# Mutations in an antibody Fv against a peptidase M20 domain

The target was Peptidase M20 dimerisation domain-containing protein from Gemella.

Target sequence: MHTYLVNIFGKGGHGAEPHEAIDTTVITGEFVRKTAKYKNIEIISVKSGAAFNVISGKAEINLKTDNLEQLKSILASLLIYYGEQTRFEIIDI

Starting Fv, numbered sequentially along each chain: VH: QVQLVQSGAEVKKPGASVKVSCKAFGYTSTYYFMHWVRQAPGQGLEWVGWIFIKYGFKNYAQKFQGRVTMTRDTSISTAYMELSRLRSDDTAVYYCARLPVPDIDLGIWGQGTMVTVSS VL: DIQMTQSPSSVSASVGDRVTIACRASESVRNKLNWYQQRPGKAPQLLIYAASSLHSGVPSRFSGSGSGTDFTLTINSLQPEDFATYYCQQHDYIQYTFGGGTKLEIK

Computed backbone of the complex, before any changes:
């Protein structure tokens, strides 16, 4: 099992202009739901969200897994749904 | 109009490899999965895997892990599926397909590529 | 792995009949369930996406329903061109899974 930091980037913004933003808190919720289906993924911590009335543009997820390609596949499935303005990076800790 | 055009039929001996191509016409975006689905004669549909065209990430069905390799060349809008160590039960029609993403009405299939594995 | 179980495996019916085909997932797939029609010798064609949404150009005699684990495809007033094999398929998981198929035959 390796520990990874997953950074998910969207497009943040004020809640008053949500149509231009990609909320990483929403993406993170879907990520947690998708990974719950896999026994080999253990989420350690999640940080997403910002100040009141601000749509989050970044999420930080610490997790353990033994299958990096599976992790990439889960992240790819999220990116395809939210479009080209989303991206991620995976850092081996 | 989007179309998927696959390479021609292949006849292979057990132990060989086969590489099927799938060229996409009418799309300018690389932000999609190309799926591969096979169907043995008289049998149902079996998902082989997908490749994310933009980034090259892959996800294979467990059954094919270690024998299948999916690649793509975005400069010619072509995806590839290579299956190695062929067995007679790999005889099937292999389809490439664009399948629905959530809430998007999208379903485009290639014409299929027959791969026959016989001694 | 998510198992998709279709029933029946085959059904005989007459033109004008109403037919229902069931698909059950071993775990919830929410509404991430598609239906495909495959005529003999042809590639599959998308029929229904998101459990209940008709693909563009599909006749209104086709309908899909269900969510979670239990889904149905209904064909009202069968036409001769509807005699084909039907597959359900989930995509809520990164590993996609097809059902085993239901062959609809003319009685």
């Amino acid at each position: 099992m390796h520990t990874y930091l997953v950074n998910i980037f969207g497009k943040g913004g004020h809640g008053a202009e949500p149509h231009e933003a990609i909320d990483t808190t929403v993406i993170t919720g879907e990520f947690v739901r998708k990974t719950a289906k896999y026994k080999n993924i253990e989420i350690i911590s999640v940080k997403s969200g910002a100040a009141f009335n601000v749509i989050s543009g970044k999420a930080e997820i610490n997790l353990k897994t033994d299958n990096l390609e599976q992790l990439k596949s889960i992240l790819a499935s999220l990116l395809i749904y939210y479009g080209e303005q989303t991206r991620f990076e995976i850092i081996d800790i | 109009q989007v179309q998927l055009v696959q390479s021609g039929a292949e006849v292979k001996k057990p132990g060989a490899s086969v590489k099927v191509s799938c060229k996409a016409f009418g799309y300018t975006s690389t932000y999609y999965f190309m799926h591969w689905v096979r169907q043995a004669p008289g049998q149902g549909l079996e998902w082989v895997g997908w490749i994310f065209i933009k980034y090259g990430f892959k996800n294979y069905a467990q059954k094919f892990q270690g024998r299948v390799t999916m690649t793509r060349d975005t400069s010619i809008s072509t995806a590839y599926m290579e299956l190695s160590r062929l067995r007679s039960d790999d005889t099937a029609v292999y389809y490439c397909a664009r399948l629905p993403v959530p809430d998007i009405d999208l379903g485009i299939w290639g014409q299929g590529t027959m791969v026959t594995v016989s001694s | 792995d998510i198992q998709m179980t279709q029933s029946p495996s085959s059904v005989s019916a007459s033109v004008g009949d109403r037919v229902t085909i069931a698909c059950r997932a071993s775990e919830s797939v929410r509404n991430k369930l598609n239906w495909y029609q495959q005529r003999p010798g042809k590639a599959p064609q998308l029929l229904i996406y998101a459990a209940s949404s008709l693909h563009s150009g599909v006749p209104s005699r086709f309908s899909g329903s269900g969510s979670g684990t239990d889904f149905t495809l209904t064909i009202n007033s069968l036409q001769p061109e509807d005699f084909a094999t039907y597959y359900c398929q989930q995509h809520d998981y990164i590993q996609y899974t097809f059902g085993g198929g239901t062959k609809l035959e003319i009685k």

All structures and binding outcomes here were predicted by computation, and none was measured.

## Step 1: VL Y93Q

In the starting design, the first reference, VL Tyr93 lay against target Lys37. With Y93Q, predicted engagement of the target waned sharply, and the mutation was dropped. The variant could not be placed reliably, but glutamine probably made a poor substitute for a broad ring along the lysine's hydrocarbon stem.

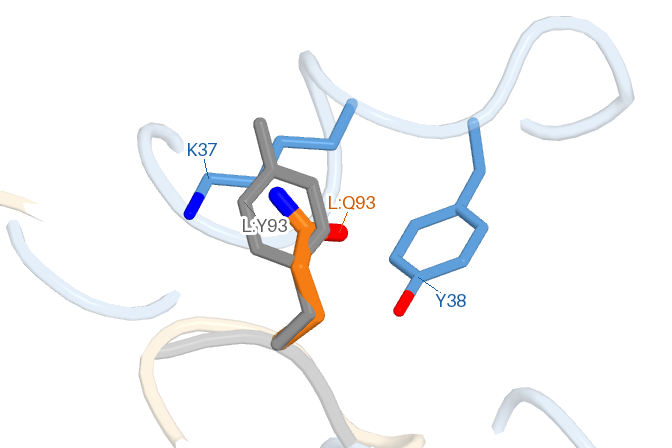
VL Y93Q overlaid on the reference pose, with the old side chain gray, the new one orange, and target Lys37 and Tyr38 blue. Here and below, any dashes link polar atoms that lie close in one sampled model; the text goes by what most predictions agree on, which may be fewer bonds.

## Step 2: VL D92E and I94L

VL Asp92 formed a salt bridge with target Arg33 and a backbone hydrogen bond to Lys34, close to the like-charged Glu30. VL Ile94 touched target Tyr38, Ser73 and Ile74. Together, D92E and I94L seemed to diminish predicted affinity, so the reference stood. No dependable binding geometry emerged to explain why these chemically conservative changes hurt.

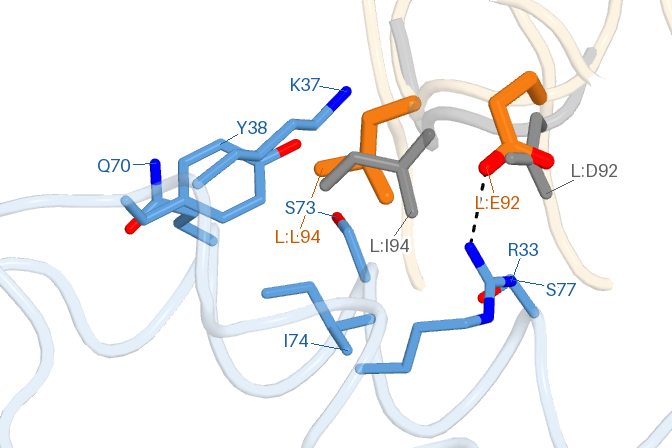
VL D92E and I94L with target Arg33, Lys37, Tyr38, Ser73 and Ile74.

## Step 3: VH K58S and VL I94Q

K58S shortened VH Lys58, which made a backbone hydrogen bond to target Ser73, while VL I94Q put an amide where isoleucine met target Tyr38, Ser73 and Ile74. The pair was predicted to render the binder far less potent and was discarded. Its placement was uncertain. Lost hydrophobic packing was plausible, but neither mutation was tested alone.

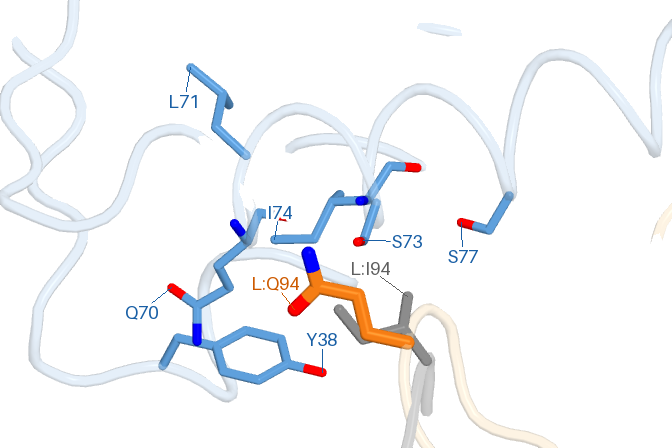
VL I94Q overlaid on the reference pose, near target Tyr38, Ser73, Ile74 and Ser77.

## Step 4: VH Y31F

Y31F removed the hydroxyl from VH Tyr31, which rested on target Leu79, Ile80, Gly83 and Glu84. Computed affinity improved, and this variant became the reference. Phenylalanine touched the same residues, so the contacts alone did not explain the gain. The hydroxyl may have been costly to draw out of water onto a largely nonpolar patch.

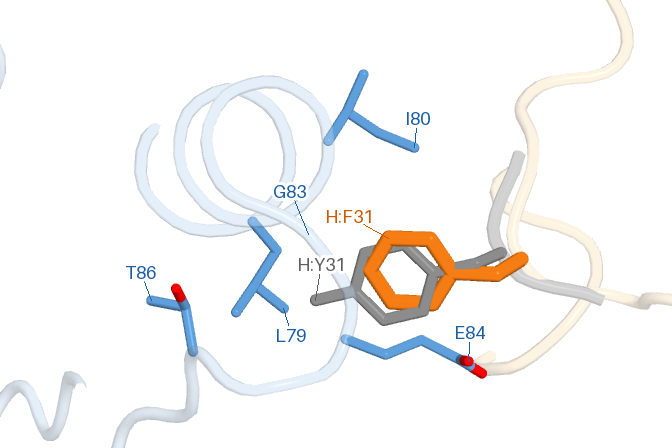
VH Y31F with target Leu79, Ile80, Gly83 and Glu84.

## Step 5: VH F33N

VH Phe33 spanned Ala76, Ser77 and Ile80 on a target helix. Modelled engagement weakened with F33N, which was not kept. Asparagine reached only Ile80, and VH Asn59 lost its packing against target Ser73. A short polar side chain probably covered this surface too poorly.

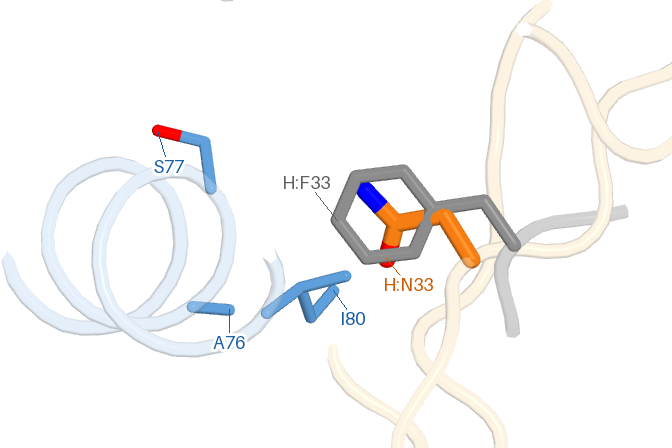
VH F33N with target Ala76, Ser77 and Ile80.

## Step 6: VL D92E

D92E, this time alone, lengthened VL Asp92, the partner of target Arg33 and Lys34. It seemed to leave predicted affinity intact, and the reference stayed. Glutamate formed salt bridges with target Arg33 and Lys37 but lost the backbone bond to Lys34, while VH Trp50 and Asn59 gave up some packing. These changes may have cancelled out. The result cast suspicion on VL I94L in step 2, although the reference had since changed.

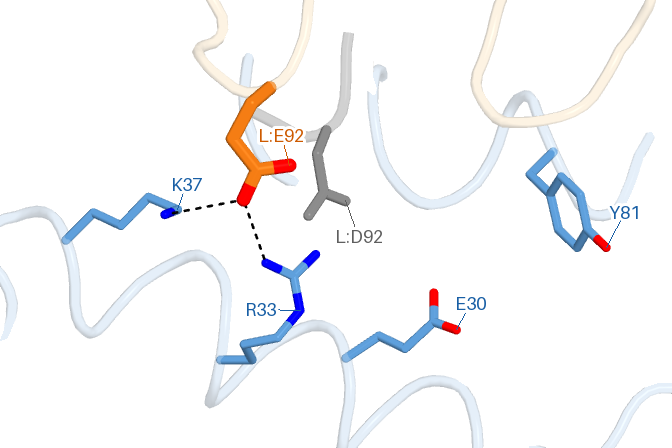
VL D92E with target Glu30, Arg33, Lys37 and Tyr81.

## Step 7: VH Y32T

VH Tyr32 only grazed target Ile80. Y32T was predicted to leave the binder about equally potent and was not adopted. Threonine also brushed Ile80, while VH Ile104 gained contact there and VH Trp50 left target Ala76. The tyrosine ring apparently contributed little.

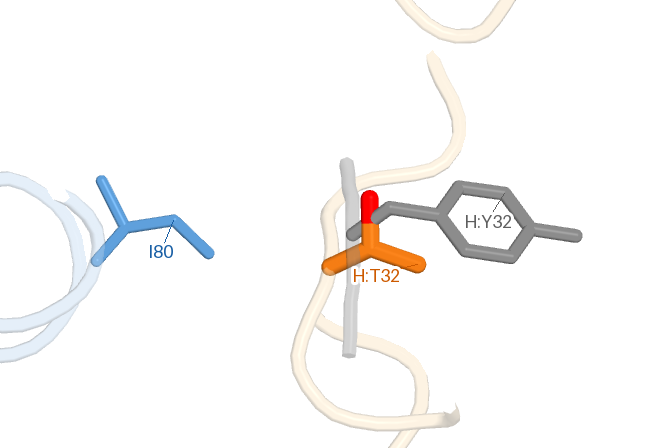
VH Y32T with target Ile80.

## Step 8: VH F33M and F57Y

F33M replaced the VH ring lying over target Ala76, Ser77 and Ile80, and F57Y added a hydroxyl to VH Phe57, which touched target Lys72 and Phe88. Predicted affinity rose above that of the reference, and both mutations were carried forward.

VH Met33 contacted target Ser77, while VH Tyr57 kept the old partners and added target Ala76. Flexible methionine may have fitted the helix more comfortably, or tyrosine may have covered more of it. Their contributions could not be separated.

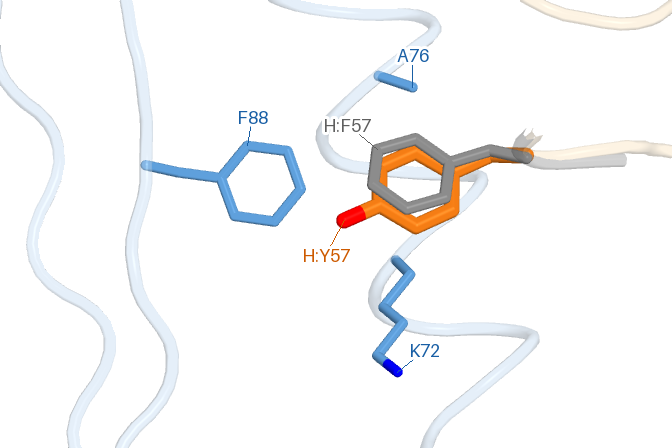
VH F57Y with target Lys72, Ala76 and Phe88.

## Step 9: VL I94D

VL Ile94 now sat against target Ser73 and Ile74. With I94D, predicted engagement waned, so isoleucine stayed. Aspartate traded that packing for a hydrogen bond to target Tyr38. VH Asn59 also lost its bond to target Ser73, and VL Lys32 its contact with target Tyr81. The new bond probably could not repay the cost of putting a charge where a hydrophobic group had fitted.

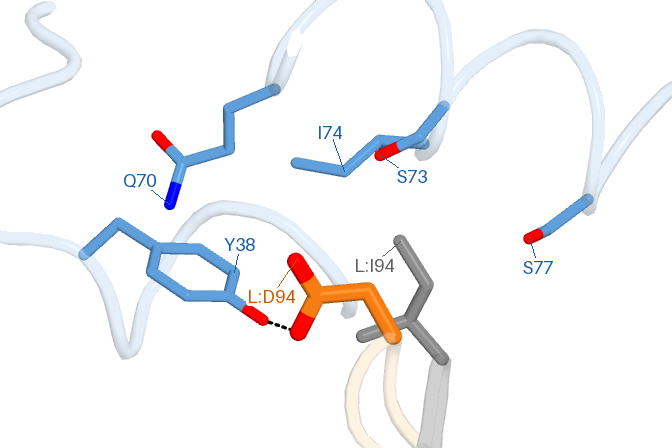
VL I94D with target Tyr38, Ser73, Ile74 and Ser77.

## Step 10: VH W50V and I104V

VH Trp50 leaned on target Ser73, whereas VH Ile104 had no consistent target partner. W50V with I104V seemed to diminish computed affinity greatly, and both were dropped. Neither valine held a contact with the target. Other interactions rearranged, including the loss of links from VL Lys32 and His91 to target Tyr81. Removing the bulky tryptophan may have left a gap, although this step did not isolate it.

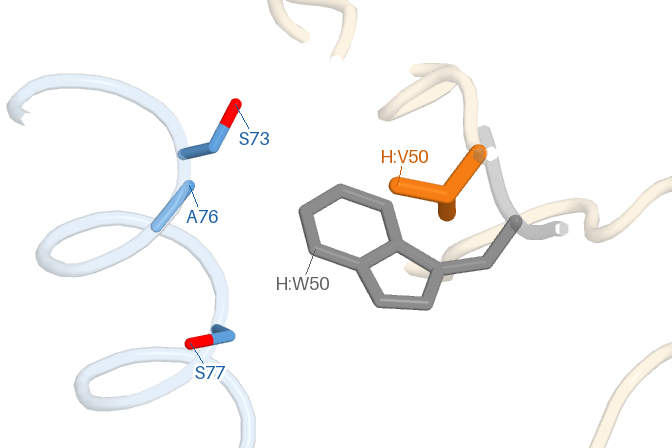
VH W50V with target Ser73, Ala76 and Ser77.

## Step 11: VH F31D

F31D put a small acid in place of VH Phe31, which covered target Leu79, Ile80, Gly83 and Glu84. The binder was predicted to become much less potent, and phenylalanine was retained. No trustworthy pose resulted. Aspartate would probably have sacrificed nonpolar packing while bringing negative charge toward target Glu84.

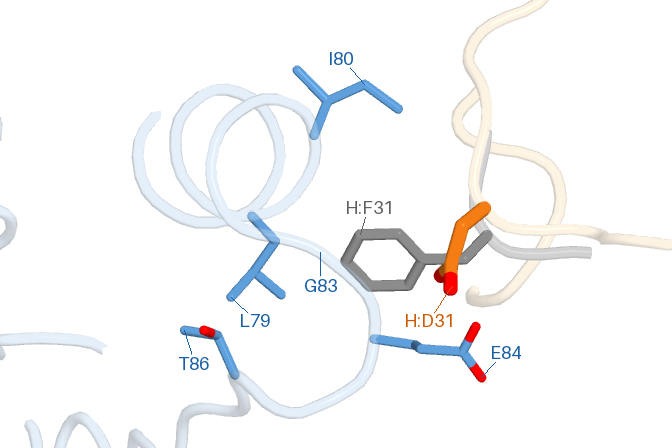
VH F31D with target Leu79, Ile80, Gly83 and Glu84.

## Step 12: VL D92T

D92T removed the charge from VL Asp92, which paired with target Arg33 and made a backbone hydrogen bond to Lys34. Modelled affinity declined, leaving the reference in place. Threonine made backbone hydrogen bonds to both residues but no salt bridge. Since glutamate alone had been tolerated, negative charge seemed more important here than side-chain length.

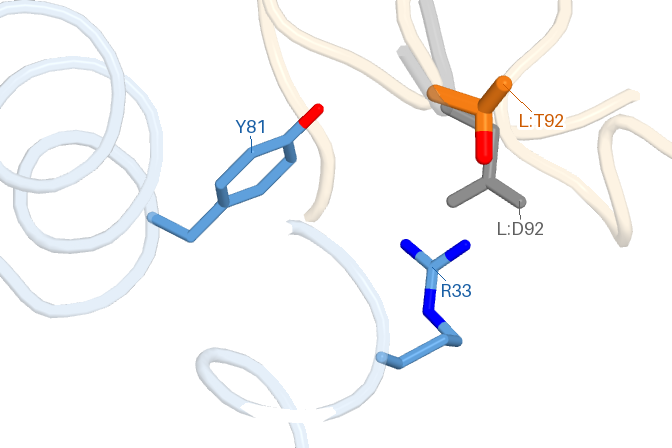
VL D92T with target Arg33 and Tyr81.

## Step 13: VH P102R

VH Pro102, in CDR-H3, rested against target Tyr81. Predicted engagement intensified with P102R, which joined the reference. Arginine still packed against Tyr81, and VH Trp50 regained target Ala76. Arginine's long stem and flat cationic tip can both suit an aromatic ring, and removing proline may have relaxed the loop. The contacts did not distinguish these explanations.

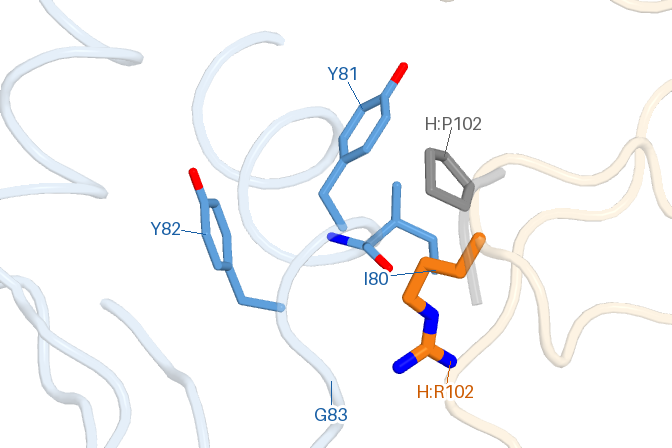
VH P102R with target Ile80, Tyr81, Tyr82 and Gly83.

## Step 14: VH I104P

VH Ile104 made no lasting contact with the target. I104P seemed to preserve predicted affinity and was not taken up. Proline likewise stayed clear, while gains and losses elsewhere, around target Ser77 to Tyr81, apparently balanced. This tolerance hinted that VH W50V had been the more damaging mutation in step 10.

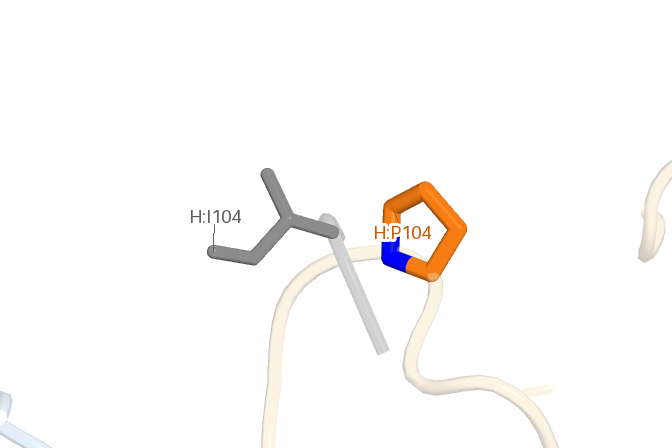
VH I104P, with no target residue near enough to draw.

## Step 15: VL R30F

VL Arg30 formed a salt bridge with target Glu30 but also lay against the like-charged target Arg33. R30F was expected to leave the binder about as potent as the reference, which was retained. Phenylalanine kept the packing on Arg33, and several contacts shifted elsewhere. Losing an attraction together with a repulsion may have produced little net change.

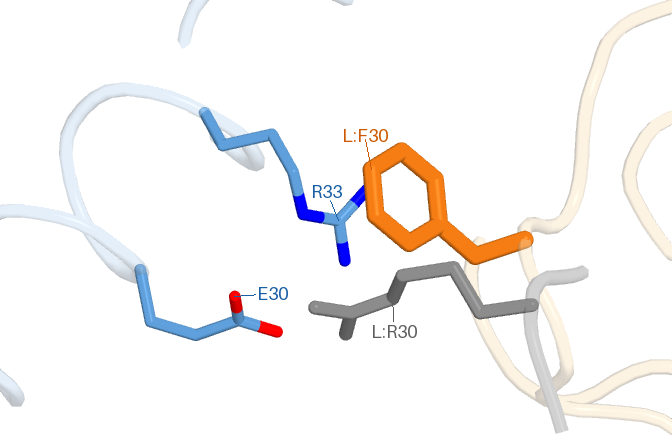
VL R30F with target Glu30 and Arg33.

## Step 16: VH M33L and VL K32E

VH Met33 touched target Ala76 and Ser77, and VL Lys32 touched target Tyr81. With M33L and K32E, computed affinity showed no real departure from the reference, so neither was kept. Leucine contacted target Ile80 instead. Glutamate left Tyr81 and bridged to target Lys34, but near the negative Glu30. Each mutation may have been neutral, or their effects may have offset each other.

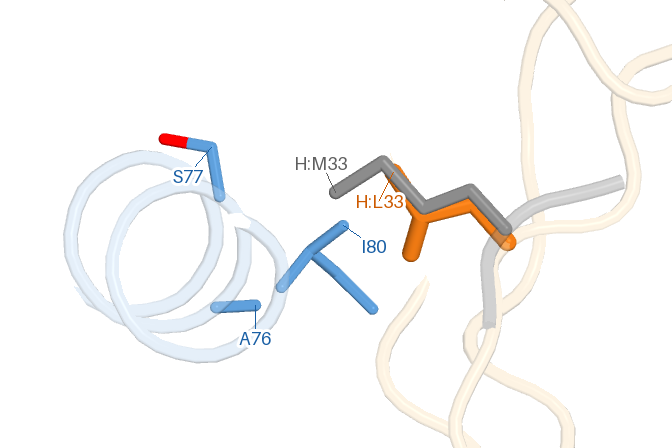
VH M33L with target Ala76, Ser77 and Ile80.

## Step 17: VH D103P

VH Asp103 had no stable partner on the target. Predicted engagement persisted essentially unchanged with D103P, and the reference stood. Proline found no partner either, although VH Met33 gained contact with target Ile80. This position seemed to matter little to the interface.

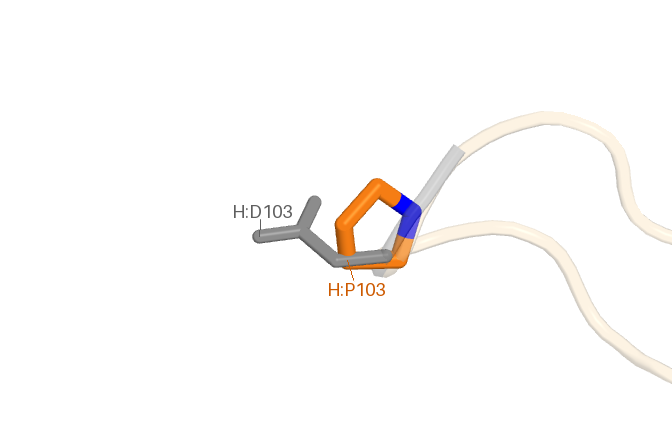
VH D103P, with no target residue close enough to show.

## The resulting design

The best design came from step 13 and carried VH Y31F, F33M, F57Y and P102R, with VL unchanged. It ranked far above the start in predicted binding, and its interface was modelled with confidence.

Final sequences: VH: QVQLVQSGAEVKKPGASVKVSCKAFGYTSTFYMMHWVRQAPGQGLEWVGWIFIKYGYKNYAQKFQGRVTMTRDTSISTAYMELSRLRSDDTAVYYCARLPVRDIDLGIWGQGTMVTVSS VL: DIQMTQSPSSVSASVGDRVTIACRASESVRNKLNWYQQRPGKAPQLLIYAASSLHSGVPSRFSGSGSGTDFTLTINSLQPEDFATYYCQQHDYIQYTFGGGTKLEIK

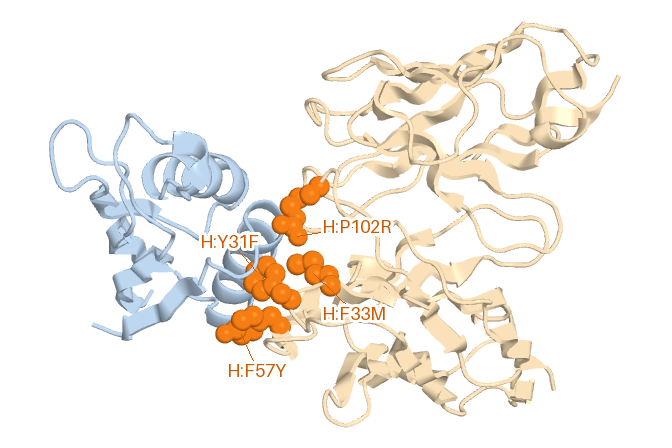
The whole final complex, with the target pale blue, the binder pale orange and side chains that differ from the start as orange spheres.

## What this target wants from a binder

The predictions favored nonpolar and aromatic cover along the target's helical stretch from Lys72 to Tyr81. At VH 31, over target Leu79 and Ile80, phenylalanine ranked above tyrosine and far above aspartate. VH 33 suited a hydrophobic side chain, with methionine favored in combination with VH Tyr57. VH Trp50 appeared worth keeping, although it was changed only in a pair. Beside target Tyr81, VH 102 favored arginine over proline.

On the VL side, the predictions favored an acid at 92 for target Arg33, tyrosine at 93 against target Lys37, and isoleucine at 94 near target Ile74. VH 32, 103 and 104 and VL 30 tolerated the single mutations tried, without benefit.

The predictions argued against removing the charge at VL 92, or replacing the packing side chains at VH 31, VH 33, VL 93 and VL 94 with acids or amides. A new hydrogen bond or salt bridge did not guarantee better predicted binding when existing contacts were lost along with it.